The target is a phosphopantetheine-binding protein from Ruegeria.

Target sequence: MEKRPTLETIRKDVLSFLDDVPDDHENLLDYGLNSIEFMTLVARWEAKGIRADFNSLARNPTMGAILSVLGDQLAAAGDLIDG

Starting binder sequence: SERAERLRAVARELRAELREFRRENPDALSDEEVDLVRDALDRVAERLAESPVPGLNPKKLLAFLLIQVQIIAEHPEESSVTVREFVEQFLDEV

Predicted structure:
């Protein structure tokens, strides 16, 4: 079982493909992240146990949305484990 | 092959979604842009059947192409690229 990522790890994953730090509302596909890189990130997070809401992320590919959607998924996974 | 047939079926499904998008948004895409996207869906499906991208779900990758086209078409003033430019870039990546 792979180690579950944190929000800091997720942010670093995104930044690893970029030269600069985008504002949280900046569309990453306009900022320098290509489609394959975006899909690679989603696949990596899913392999680490995050059930990413692909449609939500694909429709709003910003740092803010990624952290929000995946933060909710991380919290929900913790709740399911406890419940 | 079976993979090629499955991905062609996915492309047909996505072309139906594109038709529905046009019905709901009749001014968002020109006839030329629709033809371009339809052709790209078919070409990407064939490329992924021949040369899969390791670790990526090809159905999601095809869906991603259409999702981005829809977003650009709905909000062209907020996009840094046109539909044509995005499709060309996507085809170069895949």
């Amino acid at each position: 079982m792979e180690k579950r990522p944190t929000l800091e790890t997720i942010r670093k994953d995104v930044l690893s493909f970029l030269d600069d730090v985008p504002d949280d509302h900046e569309n990453l596909l306009d900022y320098g992240l290509n489609s394959i890189e975006f899909m690679t990130l989603v696949a990596r997070w899913e392999a680490k146990g995050i059930r990413a809401d692909f449609n939500s992320l694909a429709r709003n590919p910003t740092m803010g949305a990624i952290l929000s959607v995946l933060g909710d998924q991380l919290a929900a996974a913790g709740d399911l484990i406890d419940g | 092959s079976e993979r090629a047939e499955r991905l062609r079926a996915v492309a047909r499904e996505l072309r139906a979604e594109l038709r529905e998008f046009r019905r709901e948004n009749p001014d968002a895409l020109s006839d030329e842009e629709v033809d371009l996207v339809r052709d790209a869906l078919d070409r990407v499906a064939e490329r992924l059947a021949e040369s899969p991208v390791p670790g990526l779900n090809p159905k999601k990758l095809l869906a991603f192409l259409l999702i981005q086209v829809q977003i650009i078409a709905e909000h062209p003033e907020e996009s840094s690229v046109t539909v044509r430019e995005f499709v060309e870039q996507f085809l170069d990546e895949v």

All structures and effects reported here come from computational prediction, and none has been measured.

## Variant 1

The replacement is L to P at position 61, and its predicted classification against the starting design is affinity-reducing. In binder helix 3, L61 lies against target I36 and M39, whereas proline reaches only M39. Contacts also shift elsewhere, with binder L56 losing I36 and binder Q68 losing target L29. Proline lacks a backbone amide hydrogen and fits poorly in helices, so it may disturb the seating of helix 3. The starting design remains the reference.

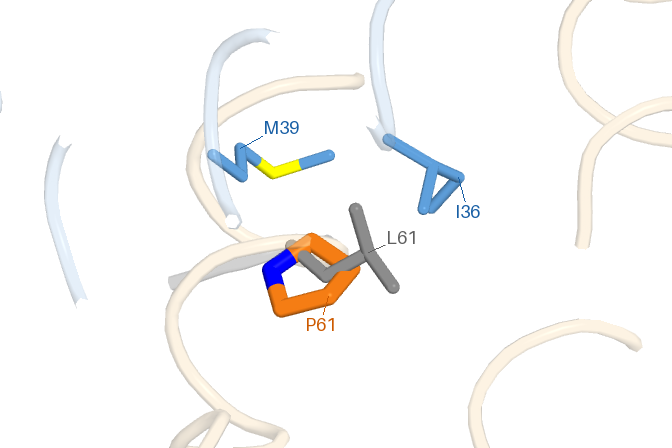
L to P at binder position 61 beside target I36 and M39, with the old side chain in gray, the new one in orange and target residues in blue. In every panel, a dashed line is a polar contact in that particular model; the text follows the consensus of the predictions, so the two can differ.

## Variant 2

The variant with A to Q at position 63 and Q to E at position 70 is annotated as affinity-enhancing in the prediction. Both sites are in binder helix 3. A63 has no stable target contact, and Q63 only grazes target F54. Q70 brushes target R59, while the negatively charged E70 forms a salt bridge with it. This charge pairing is a plausible source of the gain, although the replacements are not tested separately. Binder L61 loses touch with target I36. Both replacements enter the reference.

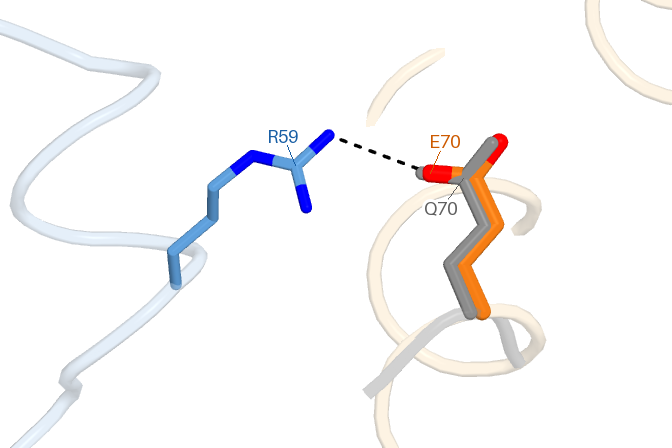
Q to E at binder position 70, shown with target R59.

## Variant 3

With the reference as the baseline, K to R at position 60 keeps predicted affinity about level. K60, in binder helix 3, forms a salt bridge with target E46 and rests against target F54. Arginine preserves both interactions and also reaches target M39. Either long, basic side chain appears to fit, and the added contact brings no evident benefit. K60 is retained.

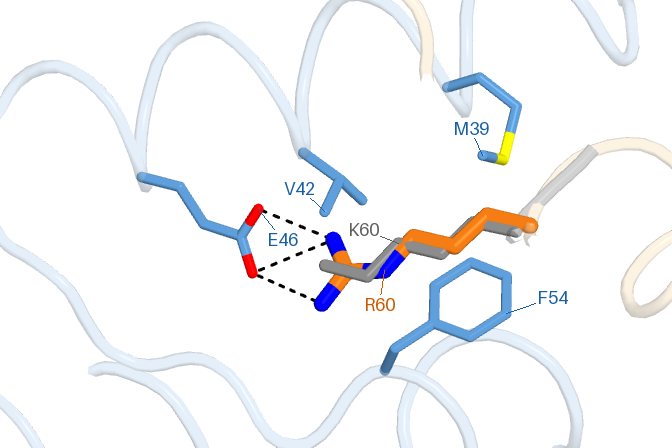
K to R at binder position 60, shown with target M39, V42, E46 and F54.

## Variant 4

Combining E to Y at position 70 with F to T at position 86 appears strongly detrimental to predicted binding. The salt bridge from binder E70 to target R59 disappears, and tyrosine finds no lasting contact, although binder E74 now pairs with R59. In binder helix 4, F86 only skims target S35, and threonine makes no stable contact. Binder K60, L61 and Q68 also lose their respective contacts with target F54, M39 and L29.

The cost could reflect the missing charge at position 70, weaker support for the binder's fold without the large aromatic F86, or both. Neither replacement is kept.

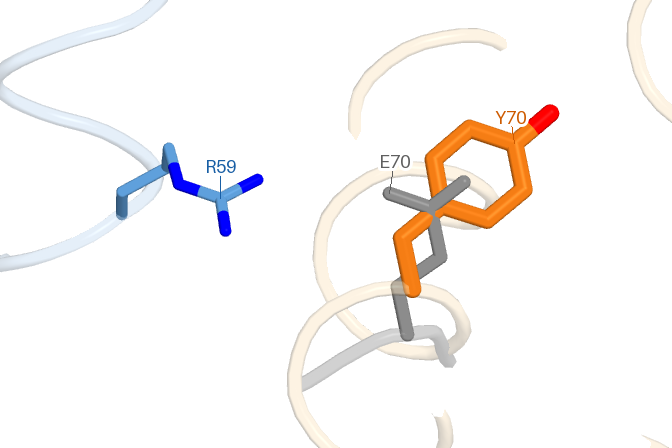
E to Y at binder position 70, shown with target R59.

## Variant 5

The predicted outcome of S to R at position 79 is improved engagement of the target. S79, in a binder loop, makes no persistent target contact. Arginine extends to target N27 and D30 and forms a salt bridge with D30, while the neighboring binder S80 gains a hydrogen bond from its backbone to D30. A long, positive side chain appears to suit this acidic site and may also help position the loop. R79 joins the reference.

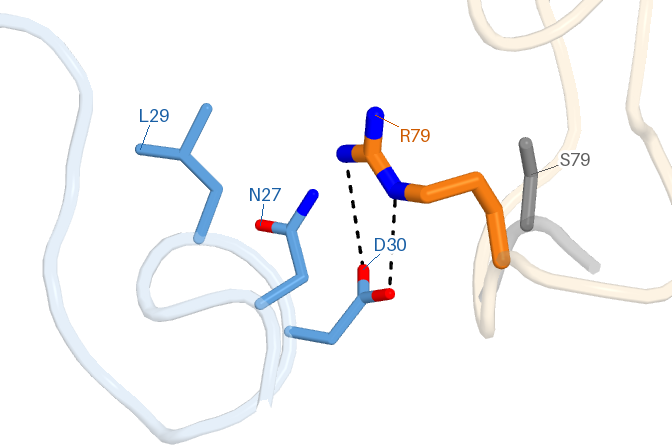
S to R at binder position 79, shown with target N27, L29 and D30.

## Variant 6

The computed binding call for E to L at position 2 together with R to S at position 79 is a loss. Position 2, in binder helix 1, stays clear of the target with either residue. Restoring serine at position 79 removes the contact with target N27, the salt bridge to target D30 and the bond from the binder S80 backbone to D30. Because this undoes the preceding gain, the loss of arginine is the likely cause. The reference is unchanged.

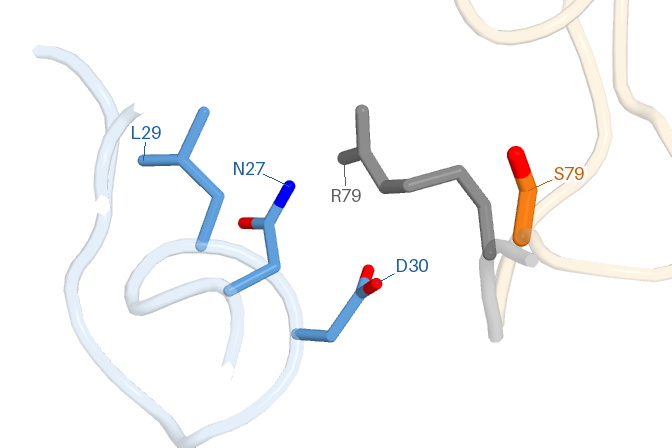
R to S at binder position 79, shown with target N27, L29 and D30.

## Variant 7

For S to I at position 80, the predicted classification is affinity-neutral. S80, in the binder loop, touches target D30 and hydrogen-bonds to it through both side chain and backbone. Isoleucine has no hydroxyl and gives up the side-chain bond, but keeps the backbone bond and the close contact. The hydroxyl therefore seems dispensable. S80 stays in the reference.

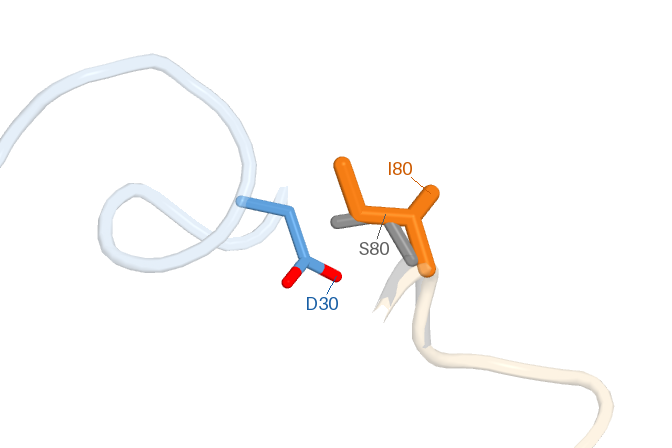
S to I at binder position 80, shown with target D30.

## Variant 8

The variant carrying R to K at position 79 and E to M at position 93 is predicted to be strongly affinity-lowering. Despite its positive charge, the shorter K79 forms no salt bridge and only grazes target N27 and D30. Binder S80 also loses its packing and backbone bond with D30.

In binder helix 4, E93 lies against target N34 and S35 and hydrogen-bonds to the backbone of S35 and I36. Methionine touches N34 and I36 but makes neither bond. With both sites altered, the loss cannot be assigned to one, and neither replacement is carried forward.

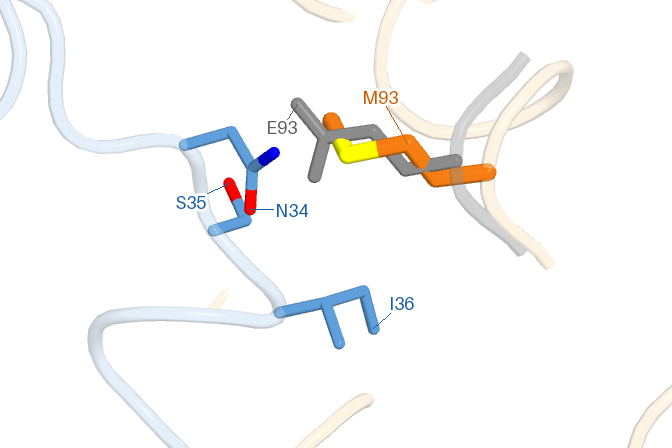
E to M at binder position 93, shown with target N34, S35 and I36.

## Variant 9

Relative to the reference, L to Q at position 56 with R to Y at position 79 lowers predicted affinity. L56, in a binder loop, nestles against the hydrophobic target residues I36 and M39. Glutamine keeps M39 and hydrogen-bonds to target T40, but loses I36. Y79 still lies against target N27 and D30, yet has no charge to form the salt bridge. Either the reduced nonpolar contact or the missing charge pair could explain the decline. The reference is retained.

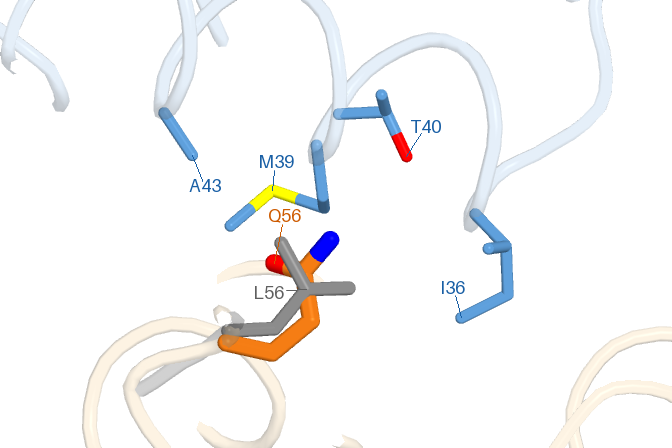
L to Q at binder position 56, shown with target I36, M39, T40 and A43.

## Variant 10

The replacement of E to Q at position 93 appears inconsequential for predicted binding. Binder Q93 keeps the contact with target N34 and the hydrogen bond to the S35 backbone, while losing the packing with S35 and the bond to the I36 backbone. Since glutamine is nearly the same size as glutamate but neutral, a negative charge seems unnecessary here. The reference keeps E93.

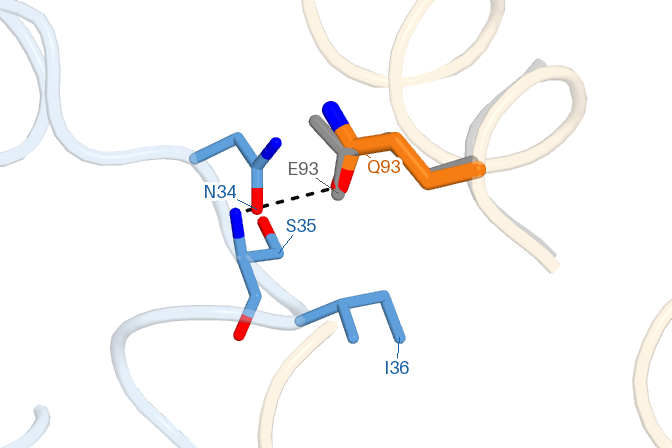
E to Q at binder position 93, shown with target N34, S35 and I36.

## Variant 11

For K to E at position 60 with I to V at position 71, the modelled outcome is essentially no change in target engagement. Binder E60 still rests against target F54, but now places a negative charge near target E46, where lysine forms a salt bridge. In binder helix 3, V71 touches target R59 as I71 does, and binder I67 gains contact with target N55. Tolerance of the charge reversal suggests that the E46 salt bridge contributes little, although the other changes could mask a cost. Neither replacement is adopted.

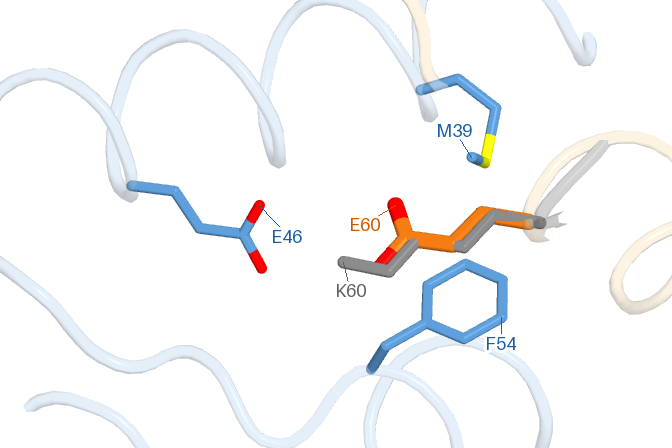
K to E at binder position 60, shown with target M39, E46 and F54.

## Variant 12

The predicted binding call for F to Y at position 64 with E to D at position 93 is a large loss. F64, in binder helix 3, occupies a mostly hydrophobic pocket lined by target L29, S35, F38, M39, F54 and A58. Tyrosine touches the same residues, so the contacts alone reveal no defect, but burying its hydroxyl could be costly. The shorter binder D93 retains only target N34 and loses the bonds to the S35 and I36 backbone. Either replacement may be responsible, and both are discarded.

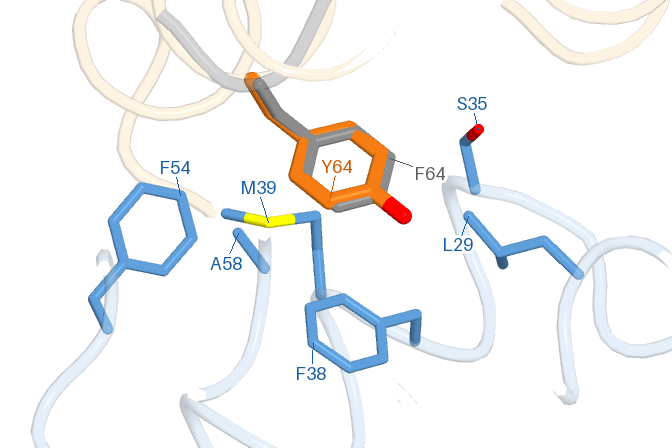
F to Y at binder position 64, shown with target L29, S35, F38, M39, F54 and A58.

## Variant 13

The replacement L to K at position 56 is classified as affinity-reducing in the prediction. Lysine keeps target M39 and both touches and hydrogen-bonds to target T40, but loses I36. Binder E93 also loses its bond to the I36 backbone, while gaining one to S35. Glutamine at position 56 makes a similar exchange in variant 9, which suggests that a polar bond to T40 does not make up for leucine's fit against I36 and M39. L56 is retained.

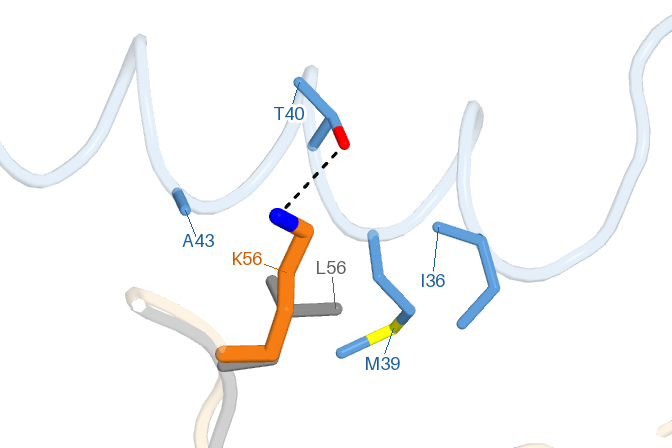
L to K at binder position 56, shown with target I36, M39, T40 and A43.

## Variant 14

The variant with E to D at position 46 is annotated as affinity-preserving in the model. This residue belongs to binder helix 2 and is distinct from target E46. Neither side chain makes a stable target contact, consistent with little effect from shortening it while keeping its charge. The reference is unchanged.

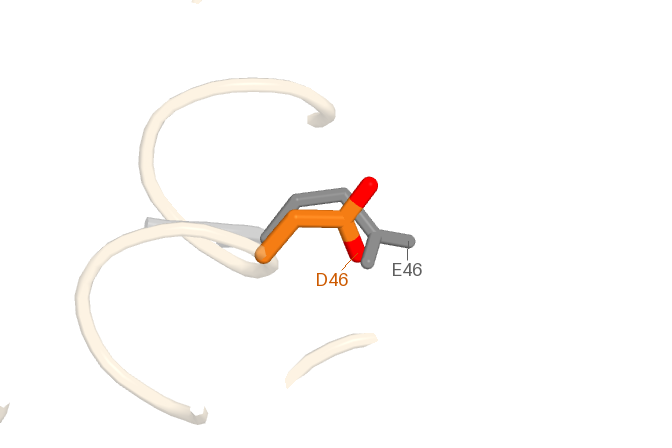
E to D at binder position 46, with no target residue close enough to be drawn.

## Variant 15

Against the reference, I to N at position 71 together with E to L at position 93 raises predicted affinity. Binder N71 keeps isoleucine's contact with target R59, and its amide adds hydrogen bonds to the backbone of target A58 and R59. Binder L93 gives up glutamate's hydrogen bonds but fits against target N34, S35 and I36. Elsewhere, E17 in binder helix 1 gains a salt bridge with R59, and binder R79 loses target N27.

Better polar pairing at position 71 and nonpolar packing at position 93 may both help, but their contributions are not separated. Both replacements enter the reference.

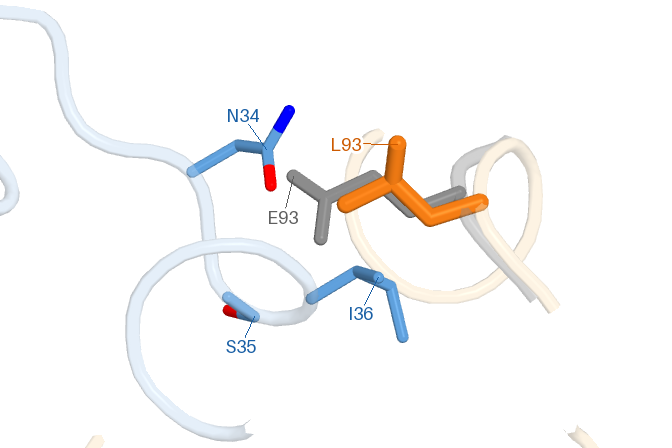
E to L at binder position 93, shown with target N34, S35 and I36.

## Variant 16

Pairing Q to V at position 63 with S to N at position 80 appears to matter little for predicted binding. Binder V63 sits more firmly against target F54 than glutamine does. Binder N80 stays next to target D30, with a hydrogen bond to the D30 backbone in place of serine's bonds. Binder R79 regains target N27, while binder E17 loses its salt bridge to target R59. These exchanges yield no net advantage, and neither replacement is kept.

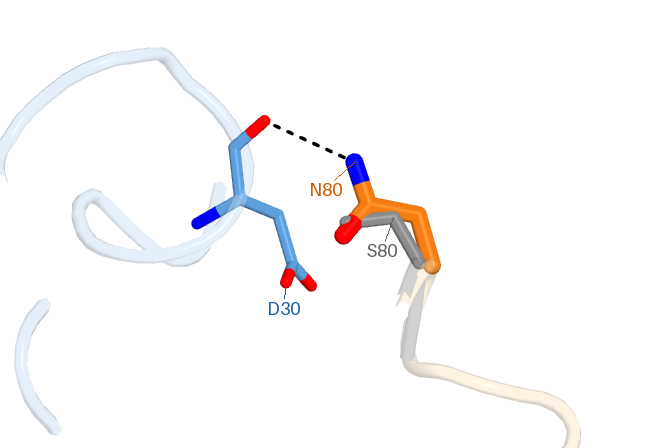
S to N at binder position 80, shown with target D30.

## Variant 17

The predicted outcome of S to N at position 80 alone is no appreciable change in target engagement. Asparagine again trades serine's hydrogen bonds for one to the backbone of target D30, and binder R79 again reaches target N27. Taken with variant 16, this suggests that valine at position 63 is also roughly neutral. S80 is retained.

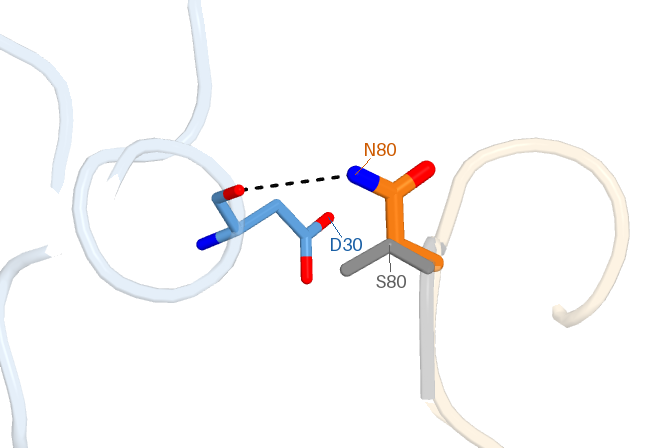
S to N at binder position 80, shown with target D30.

## Final design and target preferences

The best design is variant 15, whose interface is confidently modelled and whose predicted binding is far better than that of the starting design. It carries A to Q at position 63, Q to E at position 70, I to N at position 71, S to R at position 79 and E to L at position 93.

Final binder sequence: SERAERLRAVARELRAELREFRRENPDALSDEEVDLVRDALDRVAERLAESPVPGLNPKKLLQFLLIQVENIAEHPEERSVTVREFVEQFLDLV

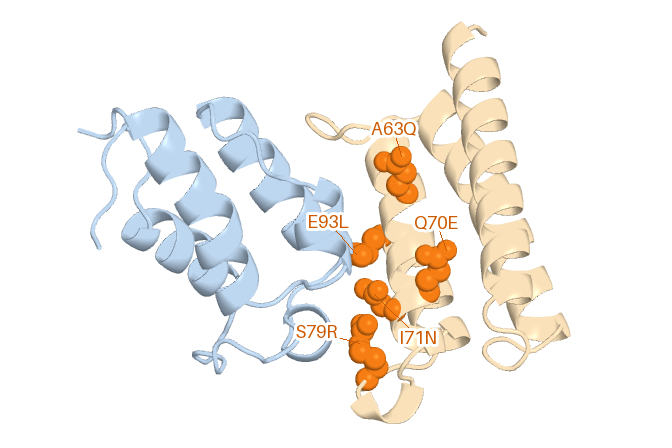
The whole final complex, with the target in pale blue, the binder in pale orange and side chains that differ from the start as orange spheres.

The predictions favor a hydrophobic center, with binder F64 in the pocket around target F38, M39 and F54, L56 against target I36 and M39, and L61 against M39. They disfavor polar or charged residues at position 56 and proline at position 61. Tyrosine at position 64 is suspect, though tested only in combination.

Around this center, they favor complementary charges and hydrogen bonds. Target R59 pairs with binder E70 and E17, while binder N71 and Q68 bond to the target backbone at A58 and, for N71, at R59. Target D30 is best served by arginine at binder position 79, the only gain traced to a single replacement. Variants with serine, lysine or tyrosine there all fare worse.

Near target N34, S35 and I36, the best design has leucine at binder position 93, and glutamate and glutamine perform alike. Methionine and aspartate there, like tyrosine at position 70 and threonine at position 86, occur only in double replacements with large predicted losses and warrant caution. Binder positions 60, 63 and 80 appear more permissive, so the predictions favor exploring them while preserving the hydrophobic center and the salt bridges to target D30 and R59.